Designing a minibinder for a PAS domain-containing protein from Cytophagales

Target sequence: METEKNSNQIEEVVPAQVGLMQRSEEALVPAHEQKYLYFEGRPREYRFNGQNGQFNLYGDRVLTDKSGRLLSSFSFQPIAYRIFEDCLFGRSLRELWAELFFVDDDNCVASIMFNNTSVNELYRLLEPILYERKSLCDVILTIKPERVQSKNDPSKSWFISRFTYEPAKPERIAEMREFVRTHRVYRNETLTVSAQHKLVSQGYYMAIDPLDDYSLQQAA

Starting minibinder: MKDFKVTITFEKVEDDDDEDFYLLGLRVESDNGNSFTVEMPLFKDRSVENIYAIFEFFIEQMAENGFDISEYRDDLKKDLDEQIKKA

The two are predicted to dock like this:
Amino acid sequence: METEKNSNQIEEVVPAQVGLMQRSEEALVPAHEQKYLYFEGRPREYRFNGQNGQFNLYGDRVLTDKSGRLLSSFSFQPIAYRIFEDCLFGRSLRELWAELFFVDDDNCVASIMFNNTSVNELYRLLEPILYERKSLCDVILTIKPERVQSKNDPSKSWFISRFTYEPAKPERIAEMREFVRTHRVYRNETLTVSAQHKLVSQGYYMAIDPLDDYSLQQAA
Amino acid sequence: MKDFKVTITFEKVEDDDDEDFYLLGLRVESDNGNSFTVEMPLFKDRSVENIYAIFEFFIEQMAENGFDISEYRDDLKKDLDEQIKKA
């Protein structure tokens, strides 16, 4: 991504992912007719913690509502997605991951990732959507933490993601499709050569800049 | 003039911890060694109409990603139909 450091918008570029939201908020000046911000490096990173049911930024900043309560749900319109196998976050086993991209309430391009059981829940949501010839990007997705208990040991519990959806407004769908068509949502920093993709949103590979690594058109 | 090895799969997968499901997959390998796979489980509805909708989605996704496999569609569908009968 070209840095925006040479414009009013660029004052928001930060070196690390951890500081990105604060600086994005401080740069409330209109960013040269750009409606949505996508800072250098990785997108703003939201996470869901299956151990405690909390949503967070960058793995440490817990999200709350205005009154300081933990979020009971998290909703957004996906603009791109991928489902893939990889070894991430220092884990030794290849696991199934889903990464969903969206524009958050601060108008920043962001992503959220899920693994294992939550990915299967996402697949269950996708079946009717794809049958109707629609995209996950045509809906407002709502994620709710649900405590589940071990069938064999009621003292053990964890949280899973439950997904529901409703149609997005047609005007918003058109706006997001135009944004994705004219801006690169998938960045080199989100690509890994070790990822084995299982499902991607339309145009995933055509939207990616050639890397010095392998691409669909680089092999001899 | 593109040479692709294209494989469609449809099979039942048994899972002790969750309900059984069917897995639809499409794999493309180019003669230069690049490959691309798409897979999607079907947990609820395995009607032929739903399977064909996902199959067409896979073909479109391949084309959008630089793998124009439209000339293989009829052979792939015939293979898919045979696998659906077995499943």
């Amino acid at each position: 991504m070209e840095t925006e450091k040479n414009s009013n918008q660029i004052e928001e570029v930060v070196p690390a992912q951890v500081g990105l939201m604060q600086r994005s908020e401080e740069a409330l000046v209109p960013a040269h007719e750009q409606k949505y911000l996508y800072f250098e490096g990785r997108p703003r990173e939201y996470r869901f913690n299956g151990q405690n049911g909390q949503f967070n930024l960058y793995g440490d900043r817990v999200l709350t509502d205005k009154s300081g309560r933990l979020l009971s749900s998290f909703s957004f319109q996906p603009i791109a997605y991928r489902i893939f196998e990889d070894c991430l976050f220092g884990r030794s086993l290849r696991e199934l991951w889903a990464e969903l991209f969206f524009v958050d309430d601060d108008n920043c391009v962001a992503s959220i990732m899920f693994n294992n059981t939550s990915v299967n829940e996402l697949y269950r949501l996708l079946e009717p959507i794809l049958y109707e010839r629609k995209s996950l990007c045509d809906v407002i997705l709502t994620i709710k933490p649900e405590r589940v208990q071990s069938k064999n040991d009621p003292s053990k519990s964890w949280f899973i993601s439950r997904f529901t959806y409703e149609p997005a407004k047609p005007e918003r769908i058109a706006e997001m499709r135009e944004f994705v068509r004219t801006h690169r949502v998938y960045r080199n920093e989100t690509l890994t050569v070790s990822a084995q993709h299982k499902l991607v949103s339309q145009g995933y590979y055509m939207a990616i800049d050639p890397l010095d690594d392998y691409s669909l058109q680089q092999a001899a | 003039m593109k040479d692709f090895k294209v494989t469609i799969t449809f099979e039942k997968v048994e899972d002790d911890d969750d309900e059984d499901f069917y897995l639809l997959g499409l794999r493309v390998e180019s003669d230069n060694g690049n490959s691309f796979t798409v897979e999607m489980p079907l947990f609820k509805d395995r009607s032929v109409e739903n399977i064909y909708a996902i199959f067409e989605f896979f073909i479109e996704q391949m084309a959008e990603n630089g793998f124009d496999i439209s000339e293989y569609r009829d052979d792939l569908k015939k293979d898919l139909d045979e696998q659906i009968k077995k499943a």

All structures and binding outcomes here are computer predictions, and none was measured experimentally.

1. The first design carried F43I, and predicted binding was much weaker than for the starting sequence. The binder's Phe43, in a loop, had rested against target Asn120 and Arg124 while its backbone hydrogen-bonded to Glu127. With isoleucine, the binder could not be placed reliably. A shorter side chain that branches close to the backbone may have suited this surface poorly.

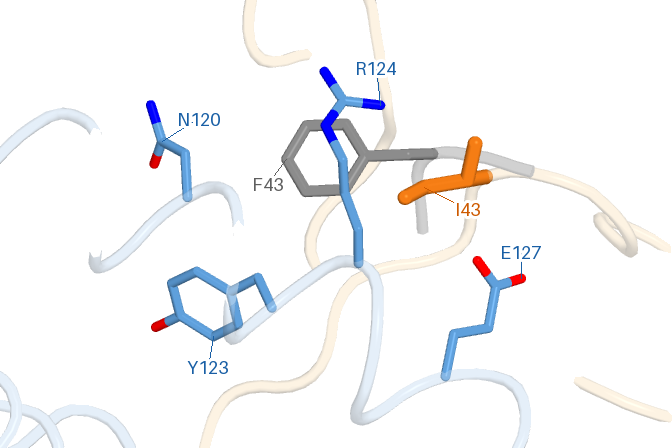
F43I beside target Asn120, Tyr123, Arg124 and Glu127, with the old side chain gray, the new one orange and target residues blue. These views use one predicted model apiece and draw its polar contacts as dashes; some don't hold up in repeat predictions, and the text doesn't count them.

2. L42W, also made on the starting sequence, was predicted to weaken binding greatly. Leu42, in the binder's third strand, had only grazed target Glu127, and the tryptophan variant had no dependable pose. Losing so slight a contact hardly explains the result, but the large ring may have crowded the interface or the binder's own fold.

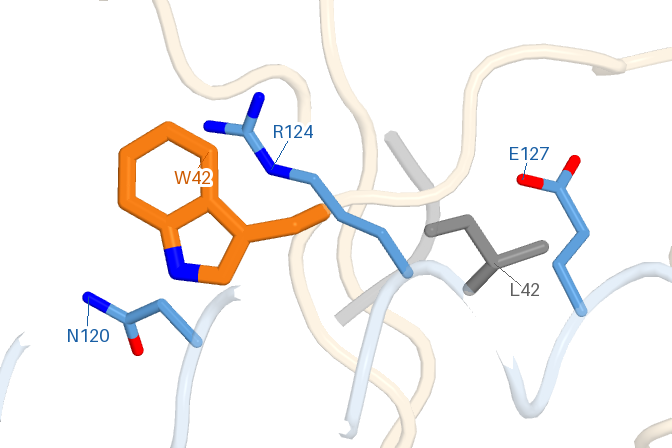
L42W near target Asn120, Arg124 and Glu127.

3. With F43D, predicted binding was much weaker and the pose was uncertain. Aspartate offers little surface to replace the phenylalanine's packing against target Asn120 and Arg124. It also brings a negative charge near target Glu127, which may have outweighed any attraction to the arginine.

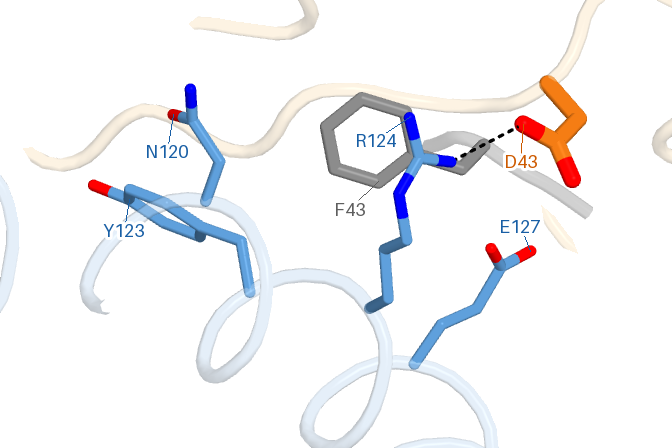
F43D with target Asn120, Tyr123, Arg124 and Glu127.

4. E64K was predicted to weaken binding. In the binder's first helix, lysine lay against target Gln202 just as Glu64 had, although the pose shifted. The charge reversal may have mattered, but the contacts did not reveal a cause.

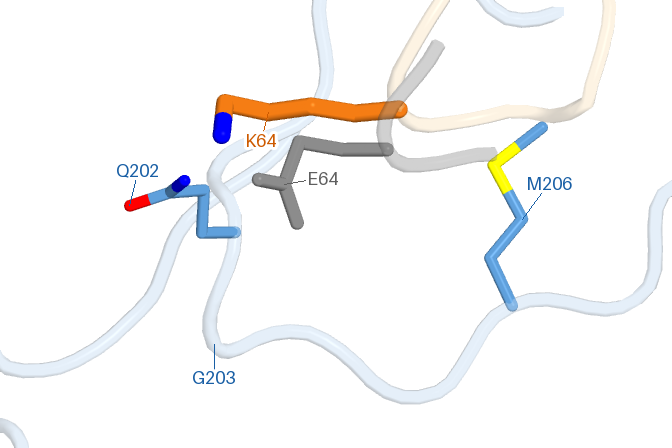
E64K near target Gln202, Gly203 and Met206.

5. Predicted binding was weaker with E39G. Glu39, in the binder's third strand, had engaged target Lys198 through a backbone-to-backbone hydrogen bond, side-chain packing and a salt bridge. The glycine variant could not be positioned with confidence. Glycine removes the side chain and tends to destabilize strands, so the backbone pairing may have suffered too.

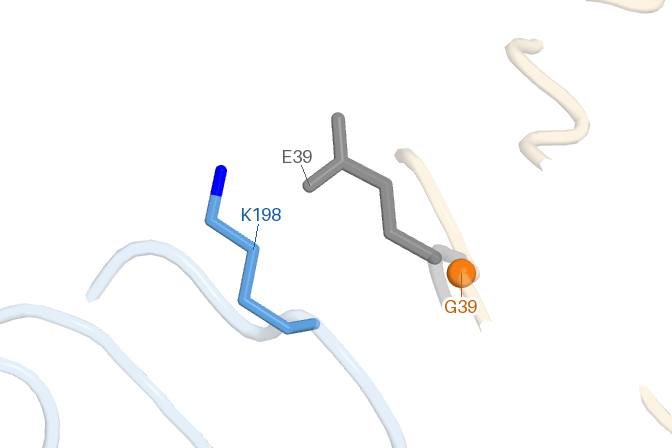
E39G beside target Lys198, with the variant laid onto the earlier design's pose.

6. Q61N was predicted to strengthen binding, and this design replaced the starting sequence as the running best. Gln61, in the binder's first helix, had leaned on target Val200, whereas asparagine formed a hydrogen bond to that residue's backbone. Shortening the side chain by one carbon probably put its amide at a better distance for bonding.

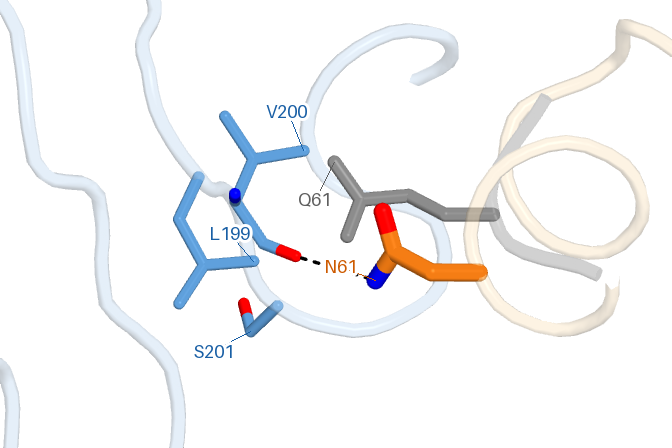
Q61N with target Leu199, Val200 and Ser201.

7. E39I gave weaker predicted binding than the running best. Isoleucine kept the backbone pairing with target Lys198 and made a backbone hydrogen bond to target Tyr123, but the salt bridge and packing with the lysine were gone. Since isoleucine is well suited to strands, the result suggested that the glutamate side chain itself contributed.

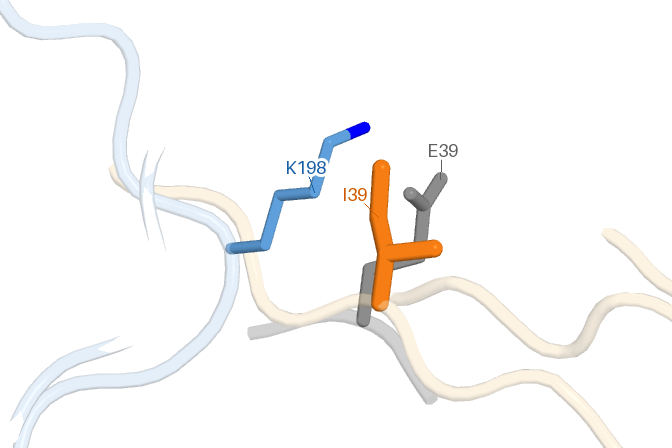
E39I next to target Lys198.

8. F43M left predicted binding about the same and was not carried forward. Methionine preserved the packing on target Arg124 and the backbone hydrogen bond to Glu127, and also touched Asn120. Elsewhere, binder Asn50 bonded to target Glu127 and binder Phe67 met target Leu211. Together with the isoleucine and aspartate results, this suggested that position 43 needed a long, nonpolar side chain, though not necessarily a ring.

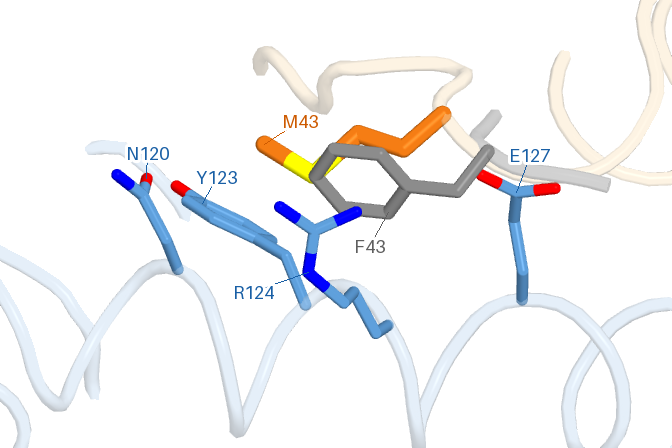
F43M among target Asn120, Tyr123, Arg124 and Glu127.

9. F57H and E64K together were predicted to weaken binding greatly. Phe57, in the binder's first helix, had spanned target Leu130 and Leu199, but the smaller, more polar histidine reached only Leu130. Lys64 stayed against target Gln202, and binder Asp17 gained a backbone hydrogen bond to target Lys151. Poorer coverage of the leucines plausibly added to the penalty seen earlier for E64K, although F57H was not tested alone.

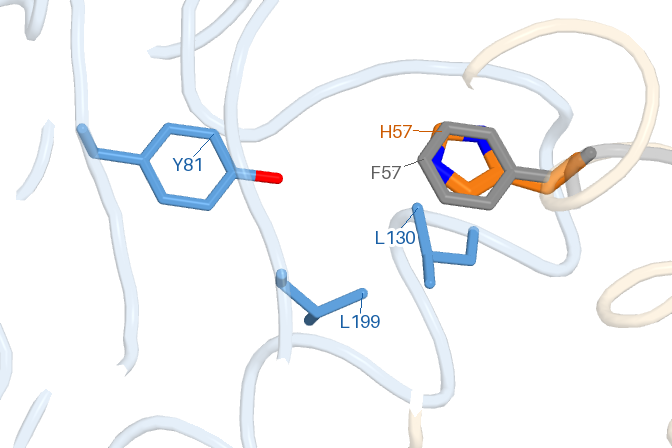
F57H with target Tyr81, Leu130 and Leu199.

10. With N50Q, predicted binding was stronger, and the design became the running best, retaining Q61N. Both the old and new side chains, in the binder's first helix, lay against target Tyr131, and binder Phe67 picked up a contact with target Leu211. The longer glutamine may have covered the tyrosine ring better, and it generally favors helices more than asparagine does.

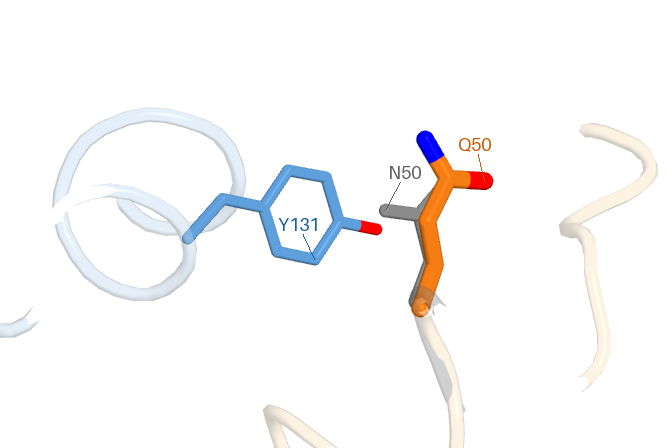
N50Q beside target Tyr131, with the old binder laid onto the new pose.

11. E39D was predicted to weaken binding. Aspartate kept the backbone hydrogen bonds to target Tyr123 and Lys198, along with the packing and salt bridge to the lysine, while binder Phe67 lost touch with target Leu211. The local contacts therefore did not explain the outcome. Glutamate's extra reach, or its better compatibility with strands, may have mattered in addition to its charge.

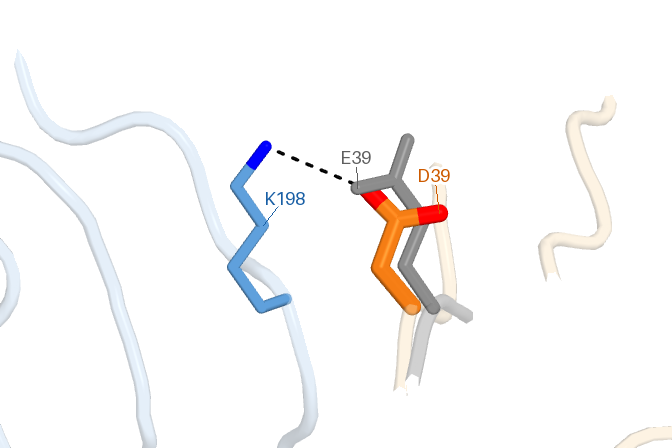
E39D beside target Lys198.

12. N65V led to weaker predicted binding. Asn65, in the binder's first helix, had hydrogen-bonded to the backbone of target Val200, whereas valine could only rest against that residue. Binder Phe36 traded target Val200 for His197, binder Phe4 reached target Leu211, and binder Glu39 lost its bond to target Tyr123. A branched, nonpolar residue was probably a poor choice both within a helix and beside exposed backbone.

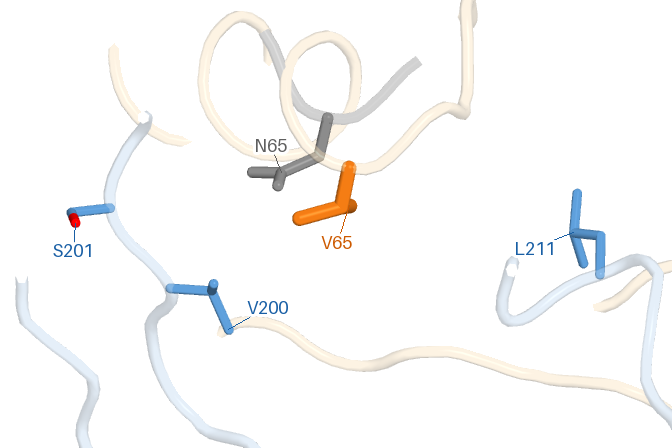
N65V near target Val200, Ser201 and Leu211.

13. The combination of P41K and Q50M was predicted to strengthen binding and became the running best. In the binder's third strand, Lys41 kept proline's contact with target Tyr123 and added a hydrogen bond to Asn120. In the helix, Met50 touched target Glu127 as well as Tyr131. The pose shifted, bringing binder Phe43 against target Tyr123 and binder Phe36 against target Tyr205, while binder Asn65 moved from the Val200 backbone toward Gly203 and its neighbors. Lysine's polar tip and methionine's flexible, nonpolar chain were both plausible contributors, but their effects could not be separated.

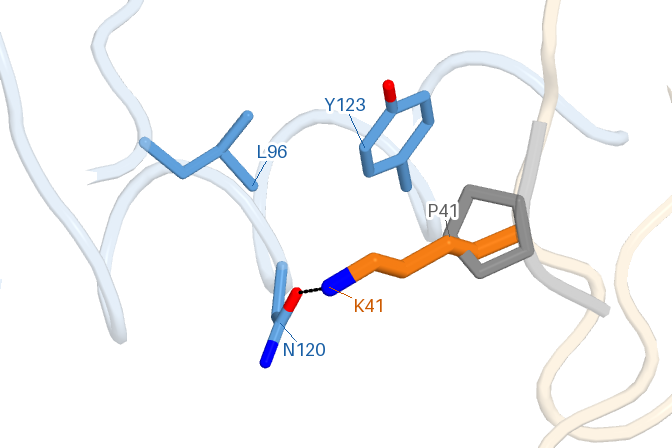
P41K with target Leu96, Asn120 and Tyr123.

14. Predicted binding was essentially unchanged by N65S, and the running best stood. Asn65 had touched target Tyr205 and bonded to the backbones of Ser201, Gly203, Tyr204 and Tyr205, whereas serine made no lasting contact. As the pose shifted, binder Phe36 moved from target Tyr205 to Pro210, and binder Phe67 regained target Leu211. Either this packing compensated or the asparagine's bonds had been worth less than they appeared.

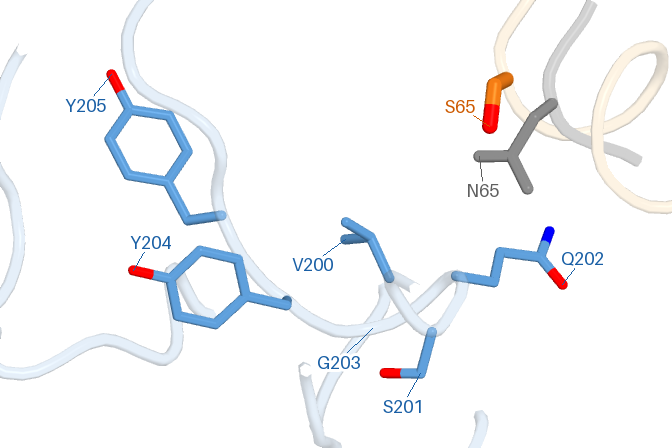
N65S alongside the target stretch from Val200 to Tyr205.

15. V38S made no appreciable difference to predicted binding and was not kept. Val38, in the binder's third strand, had sat against target Leu199, while the smaller serine merely brushed Lys198 and Leu199. Binder Phe58 now reached target Leu199, perhaps making up for the valine, and binder Glu60 formed a salt bridge with target Arg133.

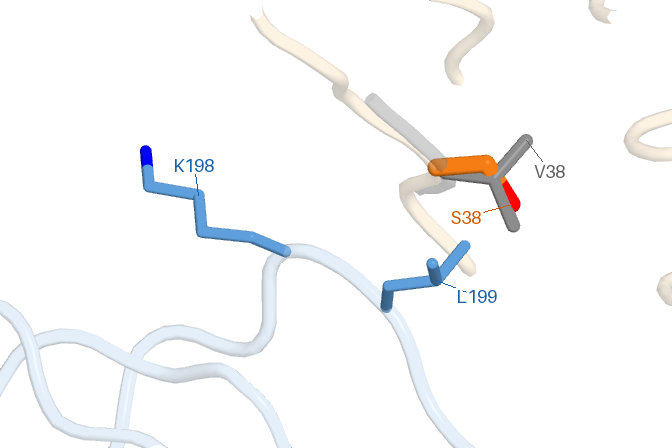
V38S near target Lys198 and Leu199.

16. When D45Y was paired with N61W, predicted binding was weaker. Asp45, in a binder loop, had scarcely touched target Glu127, and tyrosine found no steady partner. Trp61 kept a hydrogen bond to the target Val200 backbone and lay against Leu199 and Val200. Despite some gains elsewhere, binder Phe36, Phe43 and Phe57 lost their respective contacts with target Val200, Tyr123 and Leu199. The bulky tryptophan may have displaced useful packing, though D45Y could also have been responsible.

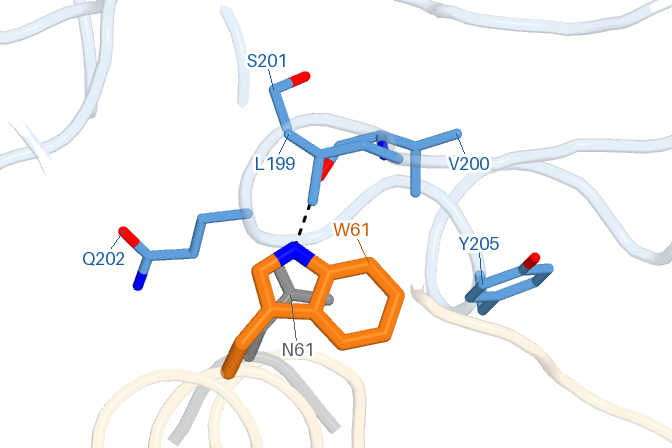
N61W with target Leu199, Val200, Ser201, Gln202 and Tyr205.

17. E39D together with F57N was predicted to weaken binding. Asp39 preserved the interactions with target Lys198, but Asn57, like histidine before it, touched target Leu130 without reaching Leu199. The pose shifted, with binder Ile54 meeting target Leu130 and binder Glu64 leaving target Gln202. A small amide seemed a poor match for the leucines, but E39D had already weakened predicted binding alone, so the contribution of F57N remained unclear.

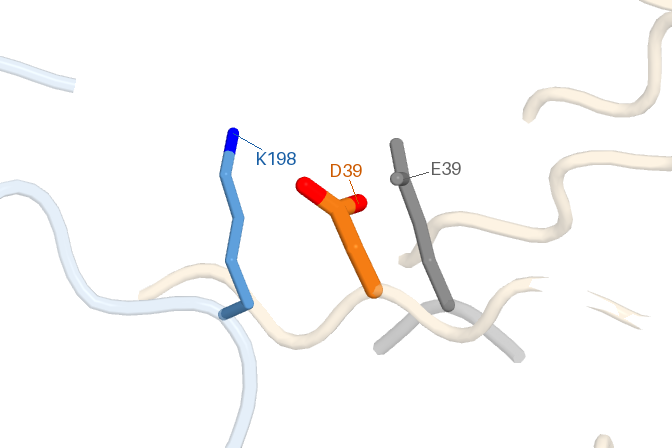
E39D with target Lys198.

18. K44V gave stronger predicted binding and became the running best. In the binder loop, Lys44 had by then only skimmed target Arg124 and Glu127, whereas valine nestled against both and hydrogen-bonded to Glu127 through its backbone. The pose shifted, so that binder Glu60 paired with target Arg133, binder Phe36 exchanged target Tyr205 for Met206, and binder Asn65 returned to the target Val200 backbone. Valine may have steadied the loop against the nonpolar stems of the charged target residues, while removing a positive charge near Arg124.

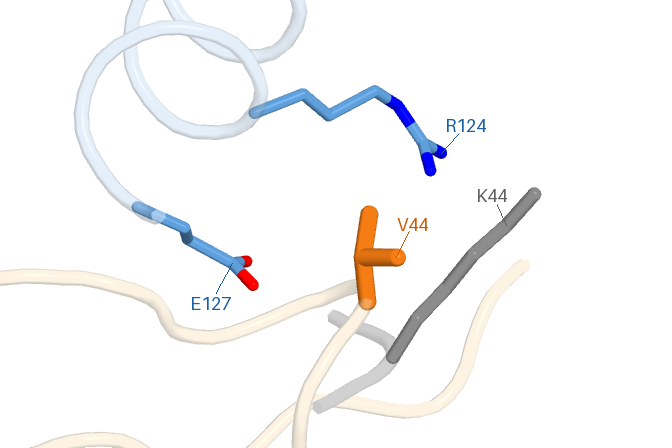
K44V beside target Arg124 and Glu127.

The best design overall carried P41K, K44V, N50M (by way of glutamine) and Q61N. Its predicted binding was much stronger than that of the starting sequence, and its interface was modelled with confidence.

Final minibinder: MKDFKVTITFEKVEDDDDEDFYLLGLRVESDNGNSFTVEMKLFVDRSVEMIYAIFEFFIENMAENGFDISEYRDDLKKDLDEQIKKA

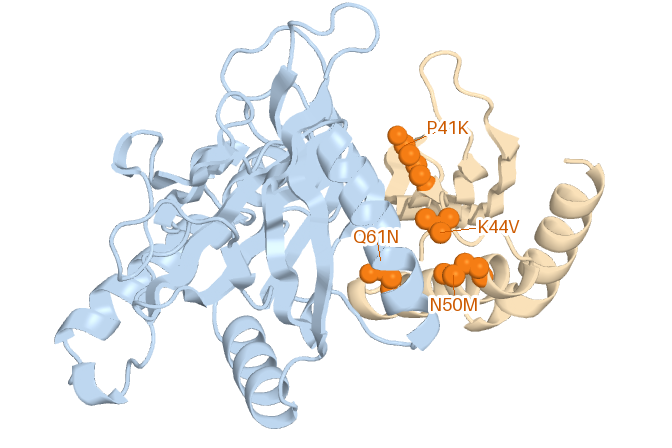
The final complex, with the target pale blue, the binder pale orange and side chains that differ from the start shown as orange spheres.

Along the target helix running from Asn120 to Tyr131, the predictions favored largely nonpolar binder side chains supported by hydrogen bonds. Position 43 called for phenylalanine or methionine against Asn120 and Arg124, and position 44 did better with a compact valine, with both backbones bonding to Glu127. Position 50 preferred a side chain longer than asparagine against Tyr131, and Met50 and Lys41 were favored as a pair. Binder Met40, which covered target Tyr123, Leu126, Glu127 and Leu130, and binder Glu19, which paired with target Arg124, were never varied.

At the target strand and the loop after it, the predictions favored glutamate at binder position 39, engaging Lys198 through both backbone and side chain, and asparagine at 61, bonding to the Val200 backbone. Phenylalanine at 57, spanning target Leu130 and Leu199, appeared worth keeping, although it was only replaced alongside other substitutions. Serine was tolerated at binder positions 38 and 65.

The predictions argued most strongly against isoleucine or aspartate at binder position 43 and tryptophan at 42. They also disfavored glycine, isoleucine or aspartate at 39, lysine at 64 and valine at 65. Smaller polar residues at 57, and tryptophan at 61 combined with tyrosine at 45, warranted caution on less direct evidence.